# Side-chain chemistry at the interface of a minibinder and a BolA protein

An exposed strand beside a helix poses a mixed chemical problem. A binder must satisfy backbone polar groups, cover nonpolar patches and accommodate charged side chains, all in competition with water. The target here, a BolA protein from Alphaproteobacteria, presented such a surface to a 76-residue minibinder.

Target sequence: MTQQTQGPVATEIEARLRAALTPERIAVIDDSEKHRGHAGHDGSGESHFTVEIVSARFAGQSRVARQRMVNAALADLLREKVHALAIRARAPEEEAA

Starting binder sequence: MKKKRIRKVFIGRNGDDKYVSLEQILKDAKELEEDYIEMIKRIFGGSDIEVRLKSLEISEDLREFTLTFDFEKEEQ

Predicted complex (target, then binder):
């Protein structure tokens, strides 16, 4: 099944995370339609994202530490373009399970 | 006076797995709350702004929690 075309905010999220965390796998999912109950915060249709990211840099890191690393990479986008962020961060050994 | 109200929503997950307990979710949420408040202050204007945790929501399947923060920033 063909995936939806990635918008410009999702593309920038991916680019920043690739630069900061060198992921082995990354997917940026625009969840704005699934979260339409969040009234008043979606002006453009790209404001709610789930990030699935697999990076060796997450090995040995707590869930909190992983979320910190992602948030640091995306800080500028969190300022204006990203309203809601869900992060699924895994080390490579966790994905094989 | 022109103030811009801003809401940010952060969702924490245990990968694809359930958290082992409500207690573990609350521990992670508390730790992240402090981090998010500090990050929001850095992003939006240093330590001048007051950031409030508006809500903590925990999914019924214990896979995620959602932190919602409200704050105001003067816009000049």

All structures and binding effects were computed rather than measured. In the starting model, the binder's first strand ran along the target's His83 to Arg88, while its first helix faced the target's Arg63 to Arg79. Each candidate was made from, and compared with, the best design up to that point, called the reference.

## 1. G15I and Q24E

The edits G15I and Q24E were predicted to improve binding. On the binder's strand, Gly15 had only grazed the target's Arg88, whereas Ile15 packed against it and formed a backbone hydrogen bond with Ile87. On the binder's helix, Glu24 turned a marginal contact with target Arg63 into a salt bridge. Backbone pairing also shifted, with binder Ile11 replacing Val9 as the partner of target His83. A strand-favoring side chain and a complementary charge could each have helped, and both entered the reference.

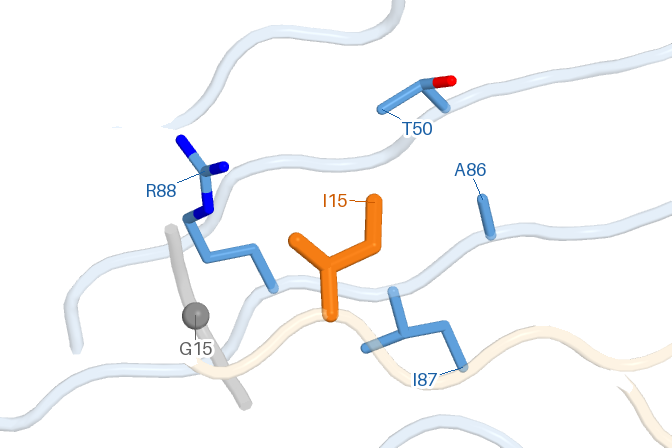
G15I near target Thr50, Ala86, Ile87 and Arg88, with the old binder overlaid on the new pose, the old residue gray, the new one orange and target residues blue. The close-ups each come from a single predicted structure, whose polar contacts are dashed; the discussion ignores those that don't recur across predictions.

## 2. K8R and R13K

With K8R and R13K, both on the first strand, the modelled interaction got stronger. Lys8 had lacked a stable partner, but Arg8 hydrogen-bonded to the backbone of target Arg79 and rested against His83. Lys13 preserved the contacts of Arg13, including backbone pairing with target Leu85 and Ile87. Arginine's longer reach at position 8 offered a plausible explanation, although the edits were not separated. Both were kept.

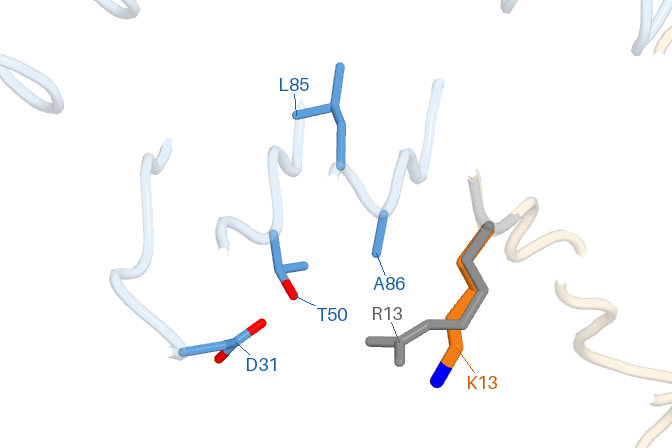
R13K beside the target's Asp31, Thr50, Leu85 and Ala86.

## 3. Y19N and Y36N

The candidate carrying Y19N and Y36N was predicted to bind more tightly and became the reference. In the binder's loop, Asn19 gave up the tyrosine's packing against target Arg63. In its helix, Asn36 lost hydrogen bonds to target Gln67 and Asn71. These losses did not explain the gain, which may have arisen elsewhere: binder Asp17 now formed a salt bridge with target Arg88 and lay against Arg90.

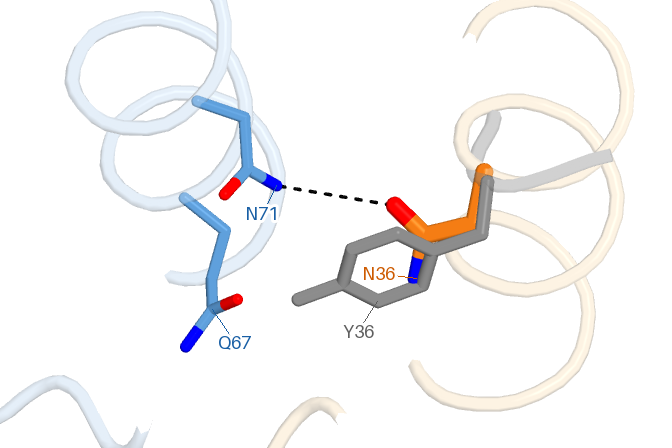
Y36N opposite target Gln67 and Asn71.

## 4. K4R, N14V, N19P and I43L

Together, K4R, N14V, N19P and I43L were predicted to be advantageous. On the strand, Val14 packed against target Gln67, to which Asn14 had hydrogen-bonded. On the helix, Leu43 covered target Ala75, Leu78 and Arg79 as isoleucine had, though without the backbone hydrogen bond to Arg79. Loop positions 4 and 19 made no lasting contact before or after. The contacts gave no clear cause, though valine and proline may have stiffened the binder. All four edits were carried forward.

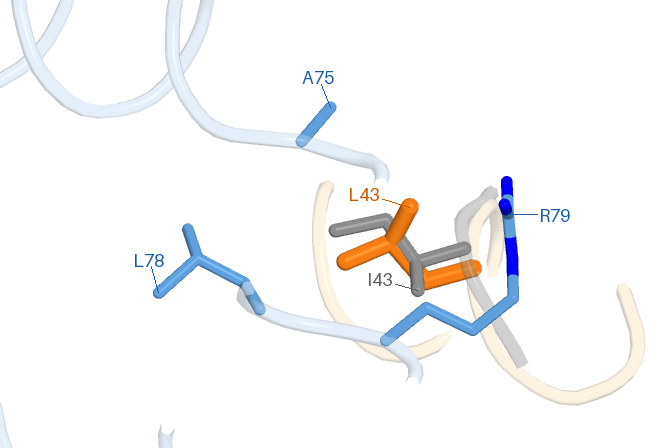
I43L against target Ala75, Leu78 and Arg79.

## 5. V9S and K13Y

The strand edits V9S and K13Y were predicted to be severely damaging and were discarded. Lys13 had paired through its backbone with target Leu85 and Ile87, but Tyr13 merely brushed Arg63 and Ile87. The binder shifted, its previously peripheral position 9 took over pairing with target Leu85, and its Ile11 lost hold of target His83 and Ala84. This suggested a less favorable alignment of the strands.

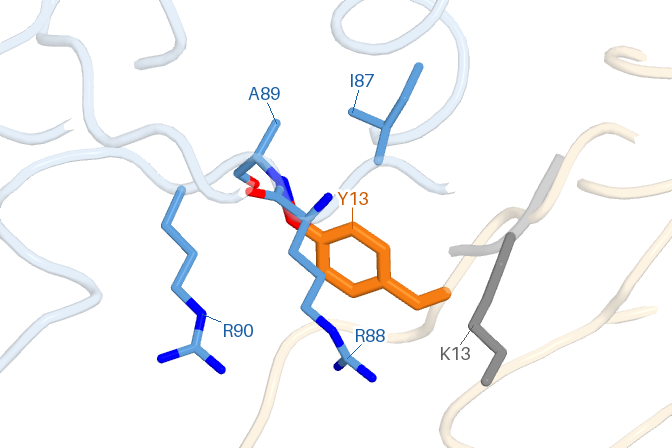
K13Y near target Ile87 to Arg90, with the old binder overlaid on the new pose.

## 6. K13E, V14M, M39W and F65S

The modelled interaction became far weaker with K13E, V14M, M39W and F65S, so the reference stood. Glu13 formed salt bridges with target Arg88 and Arg90 but abandoned backbone pairing with Leu85 and Ile87, and Met14 lost contact with target Gln67. Trp39 in the helix kept methionine's partners, while position 65 in the binder's third strand remained peripheral. The new salt bridges apparently could not compensate for disrupted strand pairing.

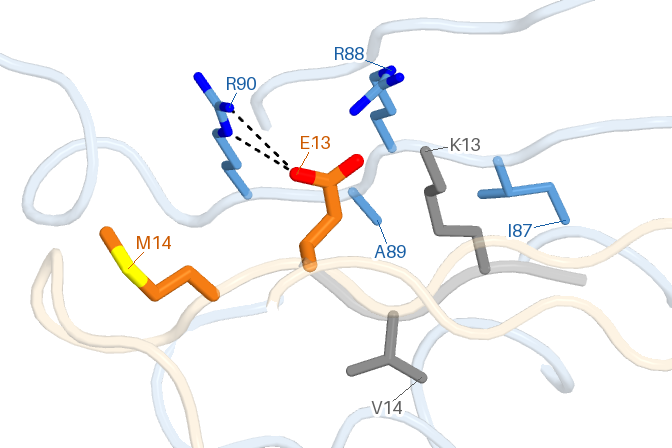
K13E and V14M near target Ile87 to Arg90, with the old binder overlaid on the new pose.

## 7. I11N and E31L

Combining I11N with E31L was predicted to impair binding greatly, and neither was retained. In the reference, Ile11 paired with target His83 and Leu85 and covered Ala84, while the binder's helical Glu31 lay against target Val64. The candidate could not be placed reliably, leaving its contacts unknown. Asparagine, being polar and less suited to strands, may have loosened the pairing.

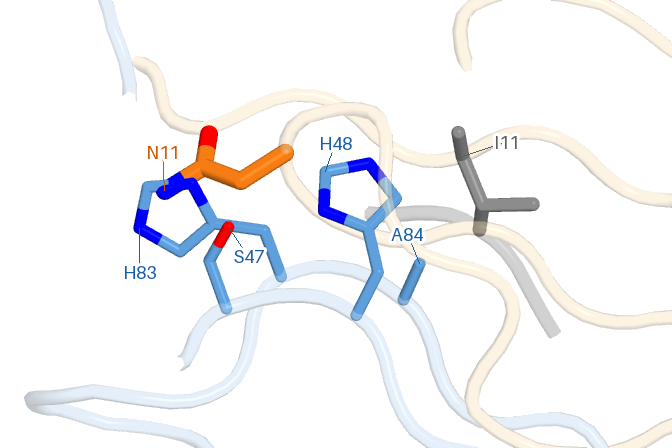
I11N superimposed on the reference pose, near target Ser47, His48, His83 and Ala84.

## 8. K3L and I6V

K3L and I6V were predicted to be tolerated, leaving binding about the same. Neither position, in the binder's opening loop and first strand respectively, engaged the target steadily with either side chain, which probably explained the indifference. The reference was unchanged.

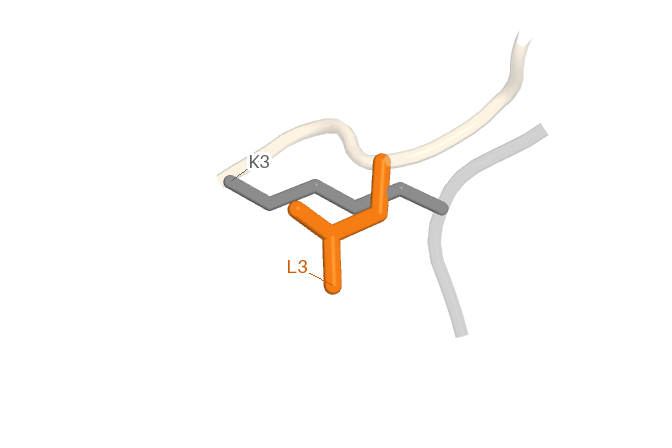
K3L, with no target residue close enough to be drawn.

## 9. I15D and L43Q

The candidate with I15D and L43Q was predicted to bind far more weakly and was set aside. Ile15 had packed against target Ile87 and Arg88, and Leu43 against target Ala75, Leu78 and Arg79. No dependable model of the new complex emerged. Both edits put polar groups where hydrocarbon had covered the target, which would be expected to raise the cost of shedding water.

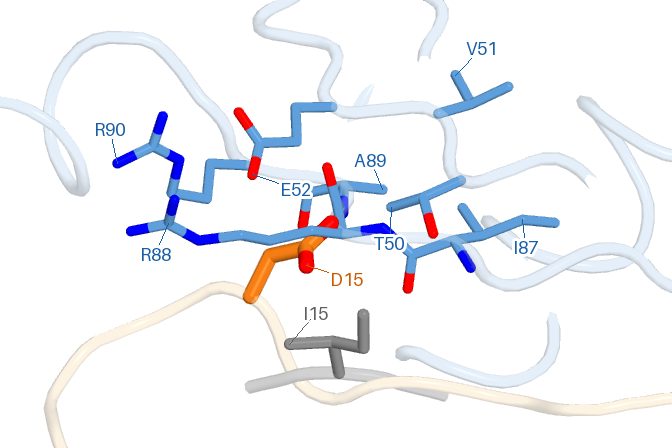
I15D superimposed on the reference pose, near target Thr50 to Glu52 and Ile87 to Arg90.

## 10. I15V and L43K

At the same positions, I15V and L43K were predicted to be strongly damaging and were not adopted. The smaller Val15 kept its backbone bond to target Ile87 but no longer packed against that residue. Lys43 left target Ala75 and Leu78 for a salt bridge with Glu80, and binder Glu24 lost its bridge to target Arg63. Reduced nonpolar coverage was again a plausible cause.

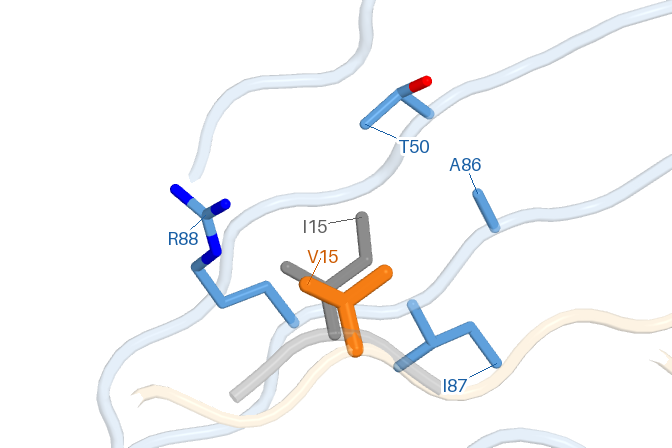
I15V beside target Thr50, Ala86, Ile87 and Arg88.

## 11. F10I and N36W

After F10I and N36W, the modelled interaction was essentially unchanged. On the strand, Ile10 surrendered most of phenylalanine's contact with target Leu78 and His83. From the helix, Trp36 packed against target Asn71 and Leu78, where asparagine had scarcely reached Asn71. The effects may have cancelled, or both may have been small. Neither edit was kept.

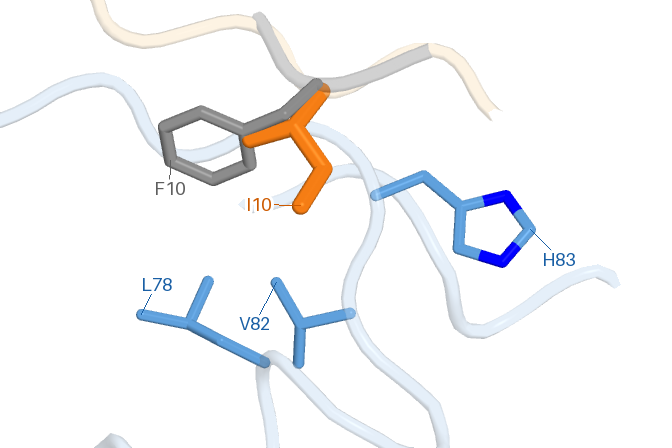
F10I near target Leu78, Val82 and His83.

## 12. I11V and I15R

I11V with I15R was predicted to impair binding severely, leaving the reference in place. Val11 still covered target Ala84 but lost backbone pairing with His83. Arg15 lost both pairing and packing with target Ile87 and brought a positive charge close to Arg88. Fraying at both ends of the paired segment, perhaps aggravated by repulsion, could account for the result.

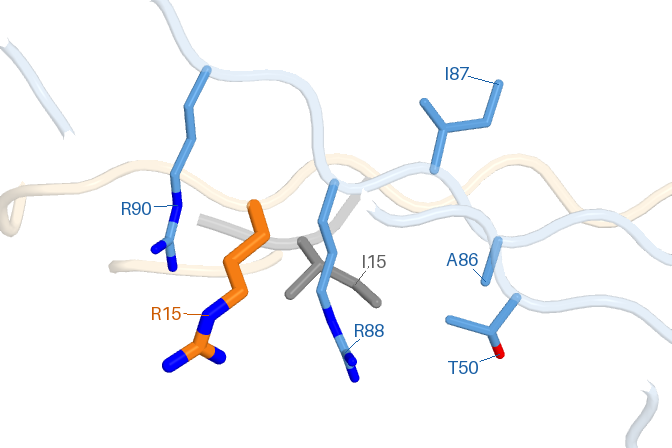
I15R among target Thr50, Ala86, Ile87, Arg88 and Arg90.

## 13. F10Q, G12A and D16S

The edits F10Q, G12A and D16S were predicted to be advantageous and formed the new reference. Gln10 gave up phenylalanine's packing against target Leu78 but hydrogen-bonded to the backbone of Val82 and His83. Nearby, binder Arg8 gained bonds to the backbone of target Leu78 and Arg79. Ala12, like glycine, hardly met target Leu85, and Ser16 in the loop lost aspartate's salt bridge with target Arg63. Satisfying exposed backbone groups seemed to outweigh these losses, although no edit was tested alone.

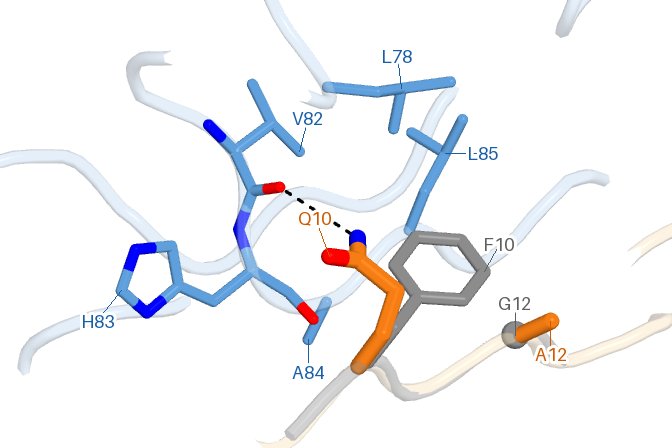
F10Q and G12A alongside target Leu78 and Val82 to Leu85.

## 14. K13E and L32S

With K13E and L32S, the binder was predicted to bind much more weakly, and both edits were dropped. Here Glu13 retained lysine's backbone pairing, yet binder Asp17 lost its salt bridge with target Arg88, and binder Ile15 its packing against target Ile87. On the helix, Ser32 still touched target Val64 but replaced leucine's packing against Gln67 with a hydrogen bond. Either the reversed charge or the smaller nonpolar surface could have been responsible.

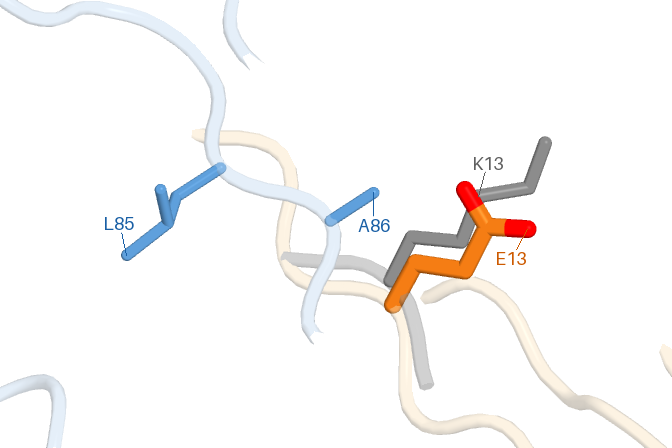
K13E beside target Leu85 and Ala86.

## 15. R8D, K13M, D17E and D35Y

The set R8D, K13M, D17E and D35Y made the modelled interaction far weaker and was rejected. Asp8 lost arginine's hydrogen bonds to the target backbone, whose carbonyls a carboxylate cannot satisfy. Met13 packed against target Gln67 and Ile87 without strand pairing. Glu17 lost the salt bridges to target Arg88 and Arg90, while Tyr35 exchanged the bridge to target Arg68 for packing along that helix. The binder also shifted, so the damage could not be assigned to one edit.

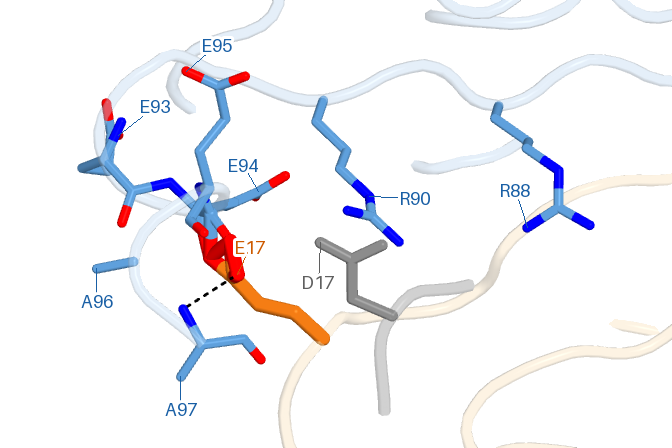
D17E near target Arg88, Arg90 and Glu93 to Ala97.

## 16. D17Y and N36H

D17Y and N36H were predicted to impair binding and were not carried forward. Tyr17 lay against target Arg90 and Glu94 but could not reproduce aspartate's salt bridges with Arg88 and Arg90. His36, like asparagine, only skimmed target Asn71, making the lost loop charge the likelier cause.

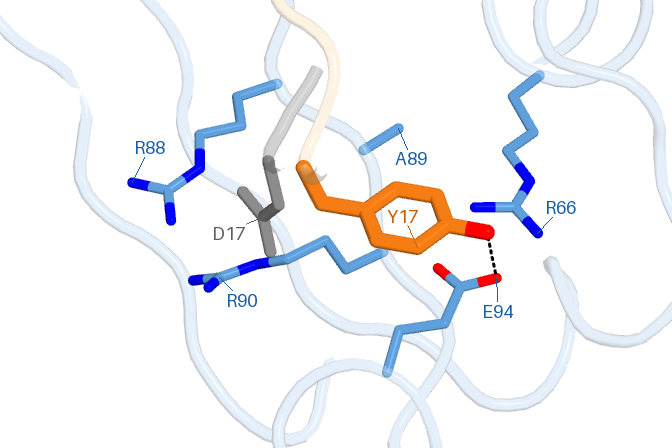
D17Y among target Arg66, Arg88, Ala89, Arg90 and Glu94.

## What the predictions favored

Candidate 13 was the best design overall and was predicted to bind far more tightly than the starting binder, with a confidently modelled interface. It carried K4R, K8R, F10Q, G12A, R13K, N14V, G15I, D16S, Y19P, Q24E, Y36N and I43L.

Final binder sequence: MKKRRIRRVQIAKVISDKPVSLEEILKDAKELEEDNIEMIKRLFGGSDIEVRLKSLEISEDLREFTLTFDFEKEEQ

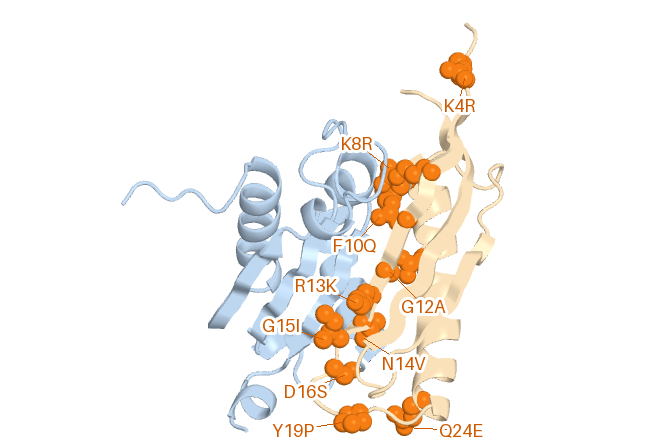
The final complex, with the target pale blue, the binder pale orange and side chains that differ from the start shown as orange spheres.

Because edits always came in groups, preferences at single positions remained inferences. The predictions chiefly favored a binder strand paired through positions 11, 13 and 15 with target His83, Leu85 and Ile87, with isoleucine at 11 and 15 and lysine or arginine at 13. Hydrogen-bond donors at binder positions 8 and 10, here arginine and glutamine, suited the target backbone between Leu78 and His83.

Around this strand, the models favored acidic side chains facing the target's arginines: binder Asp17 for Arg88 and Arg90, Glu24 and Asp28 for Arg63, and Asp35 for Arg68. The binder's nonpolar Val14, Leu32, Met39, Leu43 and Phe44 covered the target's helical face, while its positions 3, 6 and 36 appeared permissive. The predictions argued against smaller or polar replacements at binder positions 11, 15, 32 and 43, against removing the charge at 13 or 17, and against gaining side-chain contacts at the expense of strand pairing.